# Redesigning a minibinder against a phosphotyrosine protein phosphatase I domain-containing protein

The target is a phosphotyrosine protein phosphatase I domain-containing protein from Actinomycetes.

Target sequence: MLDILYISGTNMGMSRMAEGLTRQASPDVAVLSAGVNVDPGARGVDEDARVACAELGARCDGDPVQLTPSLADKAKVIVVLGDVDISEHVAPELTVVRWDIPDPADHGLGGVDRYRTVRESLRDRIRMLLDELGIGFNS

Starting minibinder: MTLKEKAEKLQEIFNEHFKGAETIPKVEYDEEDDIIWIDRNGKGKKAYPSSTSIERVIDEIIYR

Structure prediction before any mutation:
């Protein structure tokens, strides 16, 4: 049903960017994102991440989504961003790929520049993934 | 707006915009996972979270 499900911790940054960039890159992809530990009161997305995506015309609208087993079971490919434990929600037979995307915040970079760096790393990985899946994309 | 109401509104917009076309995108919804599905007739299905704006969906389905 879903081609790709991106998973991160809170679904407020990196996975939201990945979803928006993927959706922009391919008109034919079914993509969503979710977090393993979504704060129940959280709304929207990290503003700096949203701005970094918007610079390329990618949208990160909406609110964070809590990962559940039902949602995970709908995905052909699950992409885990960062070091998060998905074992409570993702059955072991599901197809999981882990991306180690460098986060410049680990070295003190913040704001939109942090997310511009993350954005470029994500774009490279997304292009390769869509190509592997045989899904057409616009660069 | 509820998931169902949003899906119904999107379908109304597509029915009017694509009136007379060979195919009209079909809007479905999944209340369990809060997903809006848009079947683009032979182009696969697009997925949107229930919190997506109607404006975003219109822009991406109609104008992109």
């Amino acid at each position: 049903m879903l081609d790709i499900l991106y998973i991160s911790g809170t679904n407020m940054g990196m996975s939201r960017m990945a979803e928006g960039l993927t959706r922009q890159a391919s008109p034919d992809v079914a993509v969503l994102s979710a977090g393993v530990n979504v704060d129940p009161g959280a709304r929207g997305v990290d503003e700096d991440a949203r701005v970094a995506c918007a610079e390329l015309g990618a949208r990160c609208d909406g609110d964070p989504v809590q990962l559940t087993p039902s949602l995970a079971d709908k995905a052909k490919v699950i992409v885990v961003l960062g070091d998060v434990d998905i074992s409570e929600h993702v059955a072991p037979e599901l197809t999981v790929v882990r991306w180690d995307i460098p986060d410049p915040a680990d070295h003190g970079l913040g704001g939109v520049d942090r997310y511009r760096t993350v954005r470029e790393s994500l774009r490279d990985r997304i292009r390769m993934l869509l190509d592997e899946l045989g899904i057409g994309f616009n660069s | 707006m509820t998931l169902k109401e949003k899906a119904e509104k999107l379908q109304e917009i597509f029915n009017e915009h694509f009136k007379g076309a060979e195919t009209i995108p079909k809007v479905e919804y999944d209340e369990e996972d809060d997903i809006i599905w848009i079947d683009r007739n032979g182009k696969g299905k697009k997925a949107y979270p229930s919190s997506t704006s109607i404006e975003r969906v219109i822009d991406e389905i109609i104008y992109r």

All structures and binding outcomes here are computational predictions, and none has been measured.

## E32Y + R64S

What happens when two charged binder loop residues, Glu32 and Arg64, become tyrosine and serine? Predicted affinity stays about level, and the starting sequence remains the working design. Tyr32 still rests against target Ser70 but lacks the glutamate's hydrogen bond. Arg64 only grazes target Gln24, so shortening it probably sacrifices little.

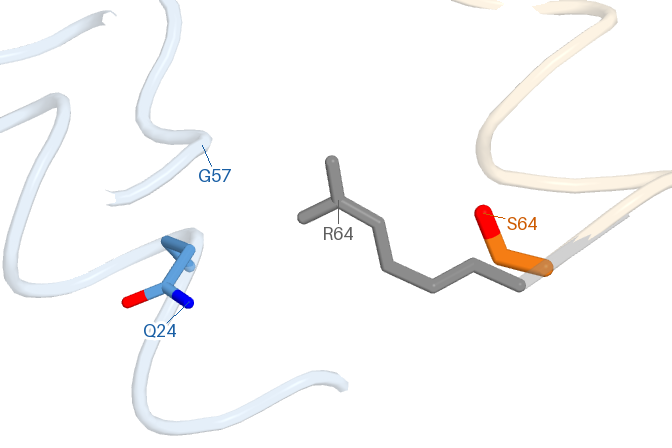
R64S near target Gln24 and Gly57, with the old side chain gray, the new one orange and target residues blue. Each close-up shows one of several predicted models, with close polar atoms joined by dashes; the description keeps to bonds found in a majority of the models.

## K46R + A47M

How does the binder's third strand take arginine at 46 and methionine at 47? This candidate underperforms badly in silico. In the working design, Lys46 hydrogen-bonds to the backbone of target Pro27, while Ala47 bonds through its backbone to target Arg23 and lies against target Leu32. Methionine may be too large for that spot, but the candidate cannot be placed reliably on the target, and neither replacement is tested alone.

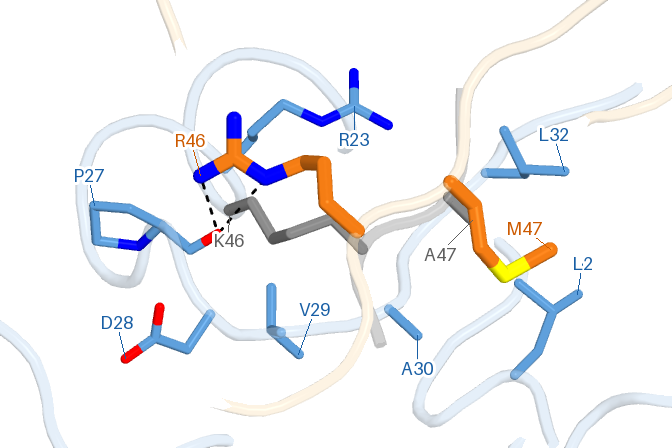
K46R + A47M with target Arg23, Pro27, Leu32 and nearby residues.

## K46I

What if binder Lys46 becomes isoleucine instead? Predicted affinity rises, and K46I enters the working design. The lysine's hydrogen bond to target Pro27 gives way to packing against target Asp28. Elsewhere, binder Arg40 and Arg64 settle against target Asp28 and Pro27, respectively, and binder Arg56 gains a salt bridge to target Asp61. Beta-branched side chains suit strands, so isoleucine may steady this part of the binder.

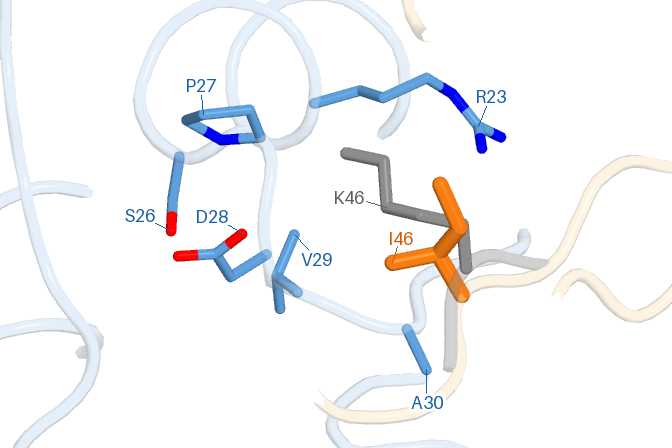
K46I beside target Pro27, Asp28 and their neighbors.

## I46R + R56F

What comes of putting arginine at binder position 46 and phenylalanine at 56, in the second helix? The candidate performs about like the working design in silico and is set aside. Arg46 recovers the hydrogen bond to target Pro27 but brings positive charge near target Arg23. Phe56 removes like-charge crowding near target Arg23 and Arg59, at the cost of the salt bridge to target Asp61. These gains and losses may cancel.

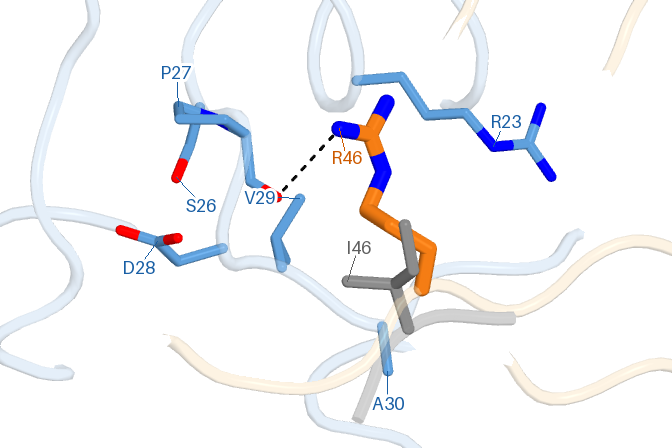
I46R with target Arg23, Pro27 and Asp28 among the residues drawn.

## K45T + I46R

Does binder Arg46 fare differently when its strand neighbor Lys45 becomes threonine? Predicted affinity falls. Lys45 only brushes the target, whereas Thr45 forms a backbone-to-backbone hydrogen bond with target Ala30. Arg46 bonds to the backbones of target Arg23, Ser26 and Pro27, but binder positions 40 and 46 both stop packing against target Asp28. The previous candidate loses that packing without a net penalty, so the contacts do not readily explain the fall.

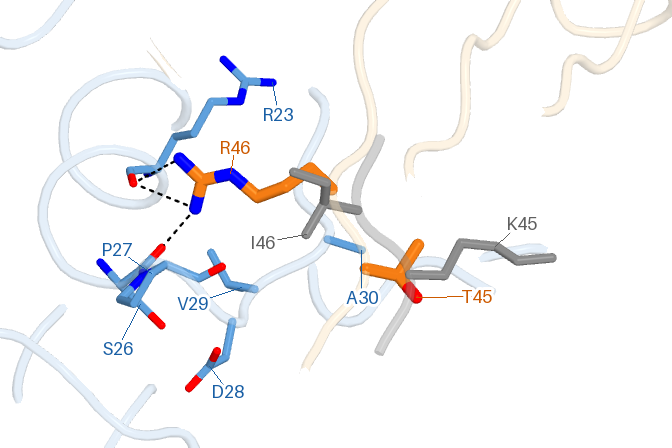
K45T + I46R alongside target Arg23 and the stretch from Ser26 to Ala30.

## Y48E + D59Q

What follows when binder Tyr48, in the third strand, becomes glutamate and Asp59, in the second helix, becomes glutamine? The pair underperforms in silico. Glu48 trades the tyrosine's packing against target Arg23 for a salt bridge with it. Gln59 loses the aspartate's bridge to target Arg59, and binder Glu55 loses its own bridge to that arginine. The new charge pair apparently cannot repay these losses, though neither replacement can be blamed alone.

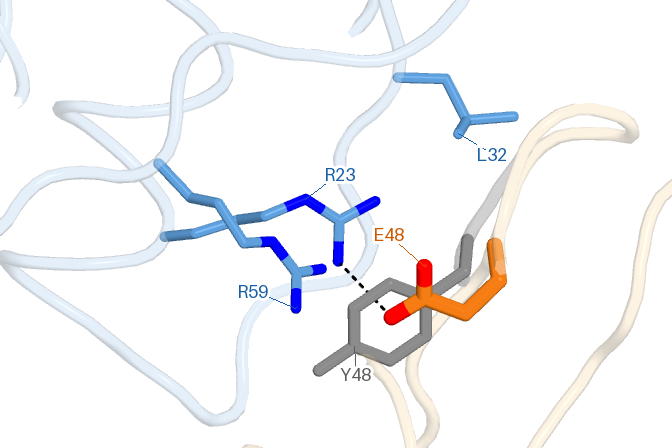
Y48E with target Arg23, Leu32 and Arg59.

## R56F

How does phenylalanine at binder position 56 do by itself? Predicted affinity is essentially unchanged, and the working design keeps arginine. The ring lies against target Arg59 and Asp61, as the arginine does. Relief from like-charge repulsion may be offset by losing the salt bridge to target Asp61 and the hydrogen bond to the backbone of target Arg59.

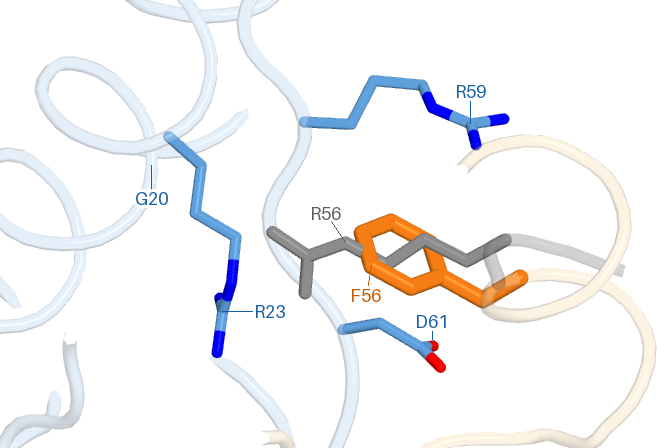
R56F among target Gly20, Arg23, Arg59 and Asp61.

## T52V

Does it matter if binder loop residue Thr52 becomes valine? In silico, the candidate roughly ties with the working design and is not kept. Threonine makes only glancing contact with target Asp61, and valine makes no lasting contact. Exchanging a hydroxyl for a methyl seems to matter little at such a loosely engaged position.

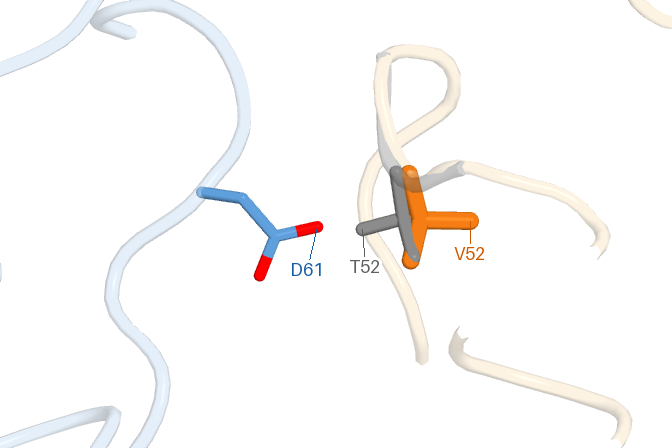
T52V near target Asp61.

## D33N + E60K

What if two binder acids change, loop Asp33 to asparagine and helical Glu60 to lysine? Predicted affinity falls sharply. Asn33 keeps the hydrogen bond to target Ser70 and the packing against target Ser70, Leu71 and Lys74, but loses the salt bridge to that lysine. Lys60 reaches the backbone of target Arg23, which Glu60 only skims, yet it puts positive charge near target arginines. Both replacements plausibly weaken the charge match.

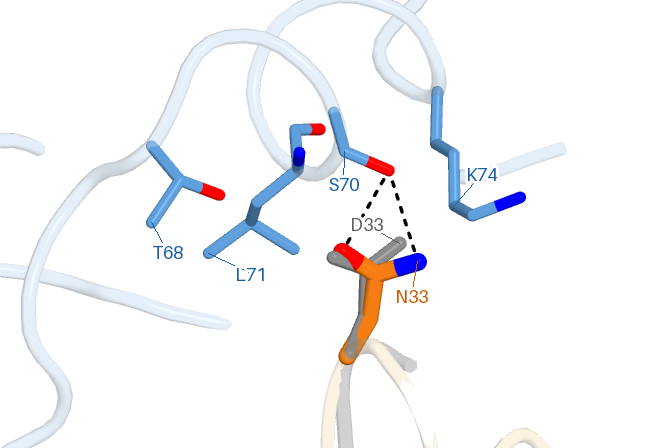
D33N with target Thr68, Ser70, Leu71 and Lys74.

## D33I + T52R

How do isoleucine at 33 and arginine at 52 fare in the binder's loops? They underperform by a wide margin in silico. Ile33 preserves the packing but can neither hydrogen-bond to target Ser70 nor pair with target Lys74, which also loses its bridge to binder Asp30. Arg52, reaching farther than threonine, forms salt bridges with target Glu19 and Asp61 but sits near positive target Arg23. Losing the acid at 33 is again a likely contributor.

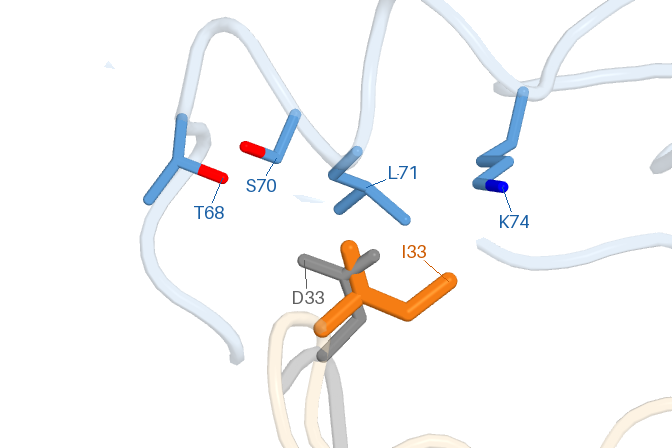
D33I beside target Thr68, Ser70, Leu71 and Lys74.

## L3P + R56F

What does Phe56 do when combined with proline at position 3, in the binder's first helix? This candidate outperforms the working design in silico, and both replacements are carried forward. Phe56 again packs against target Arg59 and Asp61 without the arginine's charge. Binder Glu32 and Glu60 gain salt bridges to target Lys74 and Arg59, respectively.

R56F alone makes no clear difference, which points to L3P or the combination. Neither Leu3 nor Pro3 holds a contact with the target, so any effect is presumably indirect.

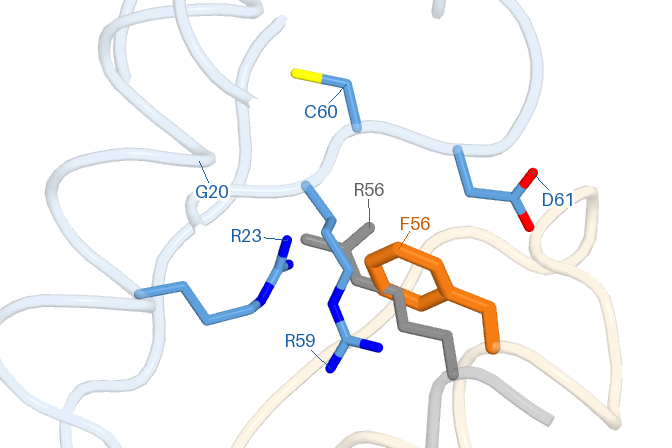
R56F with target Gly20, Arg23, Arg59, Cys60 and Asp61.

## P49A

What happens when Pro49, in the binder's third strand, becomes alanine? Predicted affinity falls steeply. Proline rests against target Leu32, while alanine loses that contact and the binder shifts on the target. Binder Arg40 loses its salt bridge to target Asp28 and binder Ile46 its packing there, although binder Lys43 and Lys45 find new partners. Proline's rigid ring may both supply nonpolar contact and hold the strand in shape.

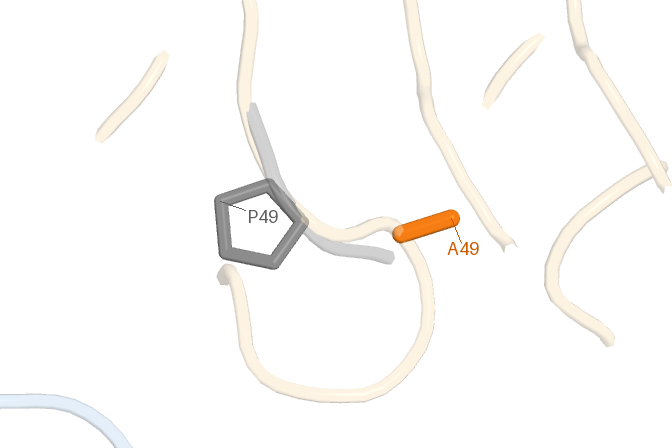
P49A, with the old binder laid onto the new pose and no target residue close enough to draw.

## E60Y + R64H

How does the binder respond to tyrosine at helical position 60 and histidine at its final residue? It underperforms in silico. Tyr60 gives up the salt bridge to target Arg59, instead packing against target Arg23 and Pro27 and bonding to the backbone of the former. His64 loses the arginine's hydrogen bonds to the backbones of target Arg23 and Gln24. The aromatic contacts apparently do not make up for the lost polar ones.

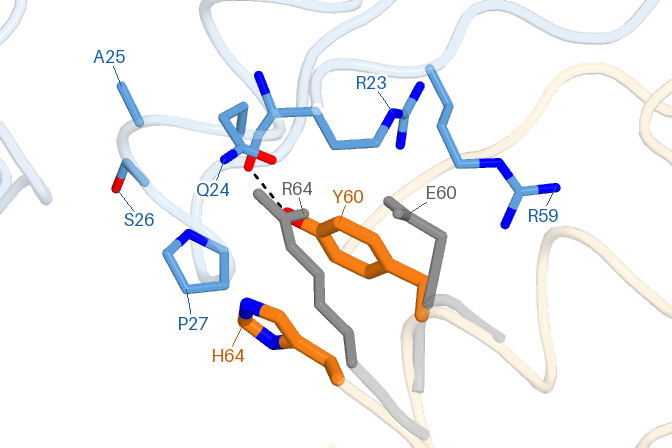
E60Y + R64H with target Arg23 through Pro27 and Arg59.

## D30A + R40F

What is the effect of alanine at 30, in the binder's first strand, with phenylalanine at loop position 40? Predicted affinity falls. Binder Asp30 and Arg40 form salt bridges with target Lys74 and Asp28, respectively, and neither new side chain keeps a stable hold on the target. Either loss could contribute, and new packing between binder Pro49 and target Val65 does not appear to compensate.

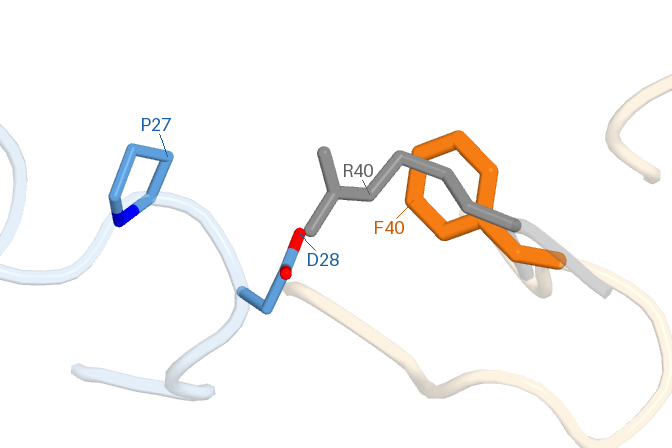
R40F near target Pro27 and Asp28.

## R40L + T52V

What about leucine at 40 and valine at 52, both in binder loops? Predicted affinity holds about steady, so the working design stands. Leu40 still packs against target Asp28 without the salt bridge, and Val52 touches target Asp61 as Thr52 now does. Binder Arg64 switches partners to bridge with target Asp28, which may cover for the missing arginine.

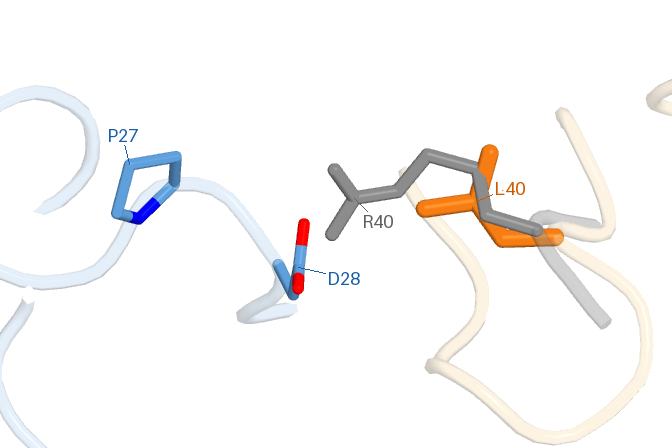
R40L beside target Pro27 and Asp28.

## D33W + F56D

Where do tryptophan at loop position 33 and aspartate at helical position 56 leave the binder? It underperforms severely in silico, and no dependable bound arrangement emerges. Tryptophan puts bulk in place of the small acid that engages target Ser70 and Lys74. Aspartate removes the ring lying against target Arg59 and Asp61, and might repel the latter. Both explanations are inferred from the working design's contacts.

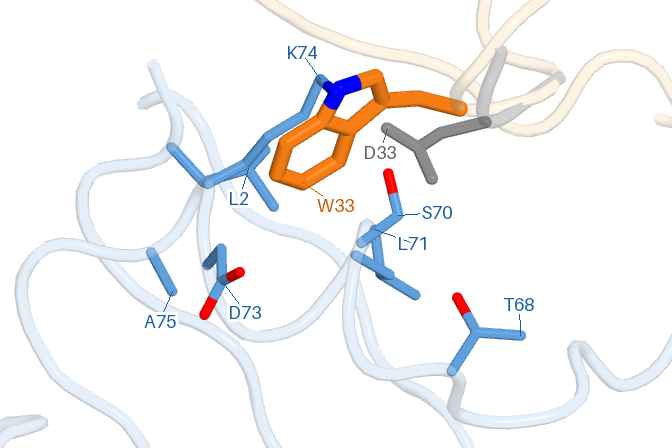
D33W laid onto the earlier design's pose, with target Ser70, Leu71, Lys74 and nearby residues.

## T52V + I61V

What do valines at binder loop position 52 and helical position 61 bring? Predicted affinity rises, and both join the working design. Val52 packs against target Asp61 just as threonine does, neither Ile61 nor Val61 steadily touches the target, and binder Glu60 loses its bridge to target Arg59. These contacts do not explain the gain. Earlier candidates with T52V show little change, hinting at a role for I61V within the binder, but it is never tested alone.

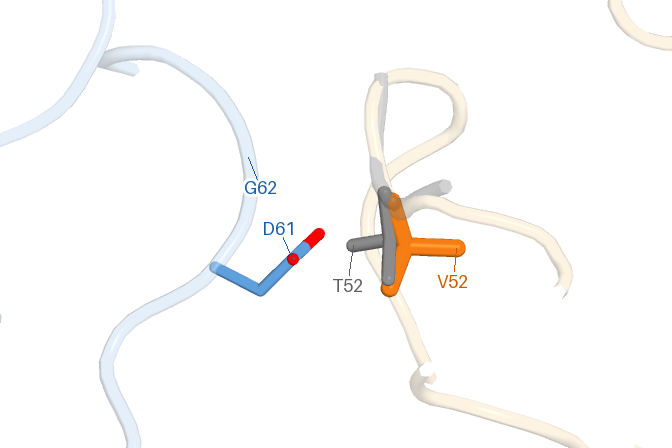
T52V with target Asp61 and Gly62.

## D33L + R40V

How do leucine at 33 and valine at 40 serve in the binder's loops? Predicted affinity falls far below that of the working design. Nonpolar side chains cannot reproduce the salt bridges from binder Asp33 to target Lys74 and from binder Arg40 to target Asp28. The candidate's placement is too uncertain to assign new contacts, but the earlier tolerance of Leu40 makes position 33 the likelier cause.

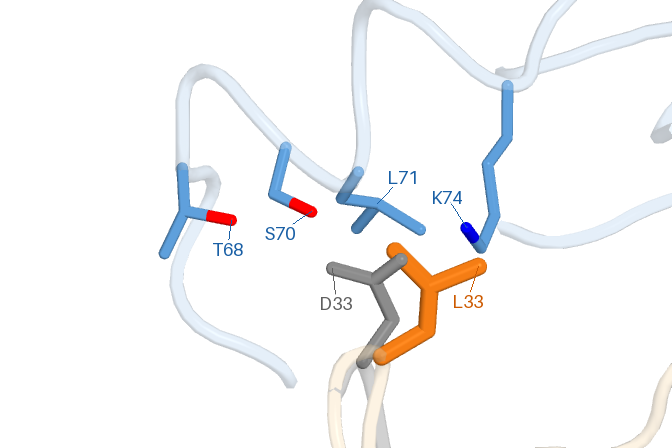
D33L laid onto the earlier design's pose, with target Thr68, Ser70, Leu71 and Lys74.

## L3P + K46I + T52V + R56F + I61V

The best design overall carries these five replacements. It far outperforms the starting minibinder in silico, and its interface is predicted with confidence.

Final sequence: MTPKEKAEKLQEIFNEHFKGAETIPKVEYDEEDDIIWIDRNGKGKIAYPSSVSIEFVIDEVIYR

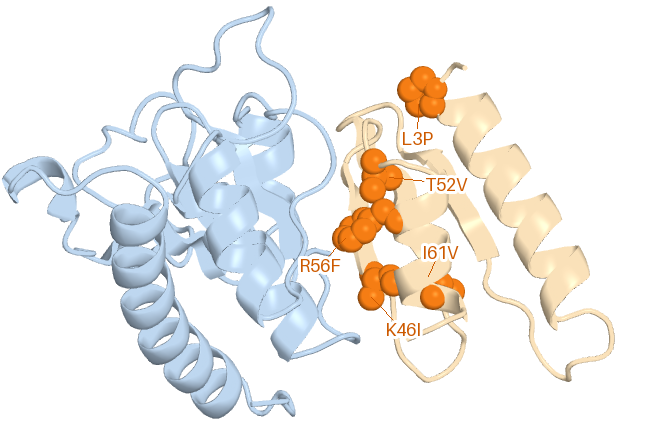
The whole final complex, with the target pale blue, the binder pale orange and side chains that differ from the start as orange spheres.

## What this target wants from a binder

The predictions favor an acidic binder patch, Asp30, Glu32 and Asp33, facing target Ser70 and Lys74. Every candidate lacking Asp33 does far worse, although each carries a second replacement.

Along the binder's strands, the favored design offers nonpolar surfaces: Ile35 and small Ala47 against target Leu32, Trp37 against target Met1 and Leu2, Ile46 against target Asp28, and Tyr48 against target Arg23. The predictions also favor binder Pro49, perhaps for its shape, since it is not among the final design's contacts.

Around target Arg59 and Asp61, they favor an acid at binder position 59 and accept either phenylalanine or arginine at 56, with binder Ser51, Val52 and Ser53 engaging the target loop from Asp61 to Asp63. Binder position 40 appears to need a side chain that reaches target Asp28, as arginine and leucine do, while binder Arg64 bonds to the backbones of target Arg23 and Gln24.

The predictions argue against removing Pro49 and, less certainly because the replacements come in pairs, against neutralizing Asp33, enlarging Ala47 or stripping acids from the binder's second helix.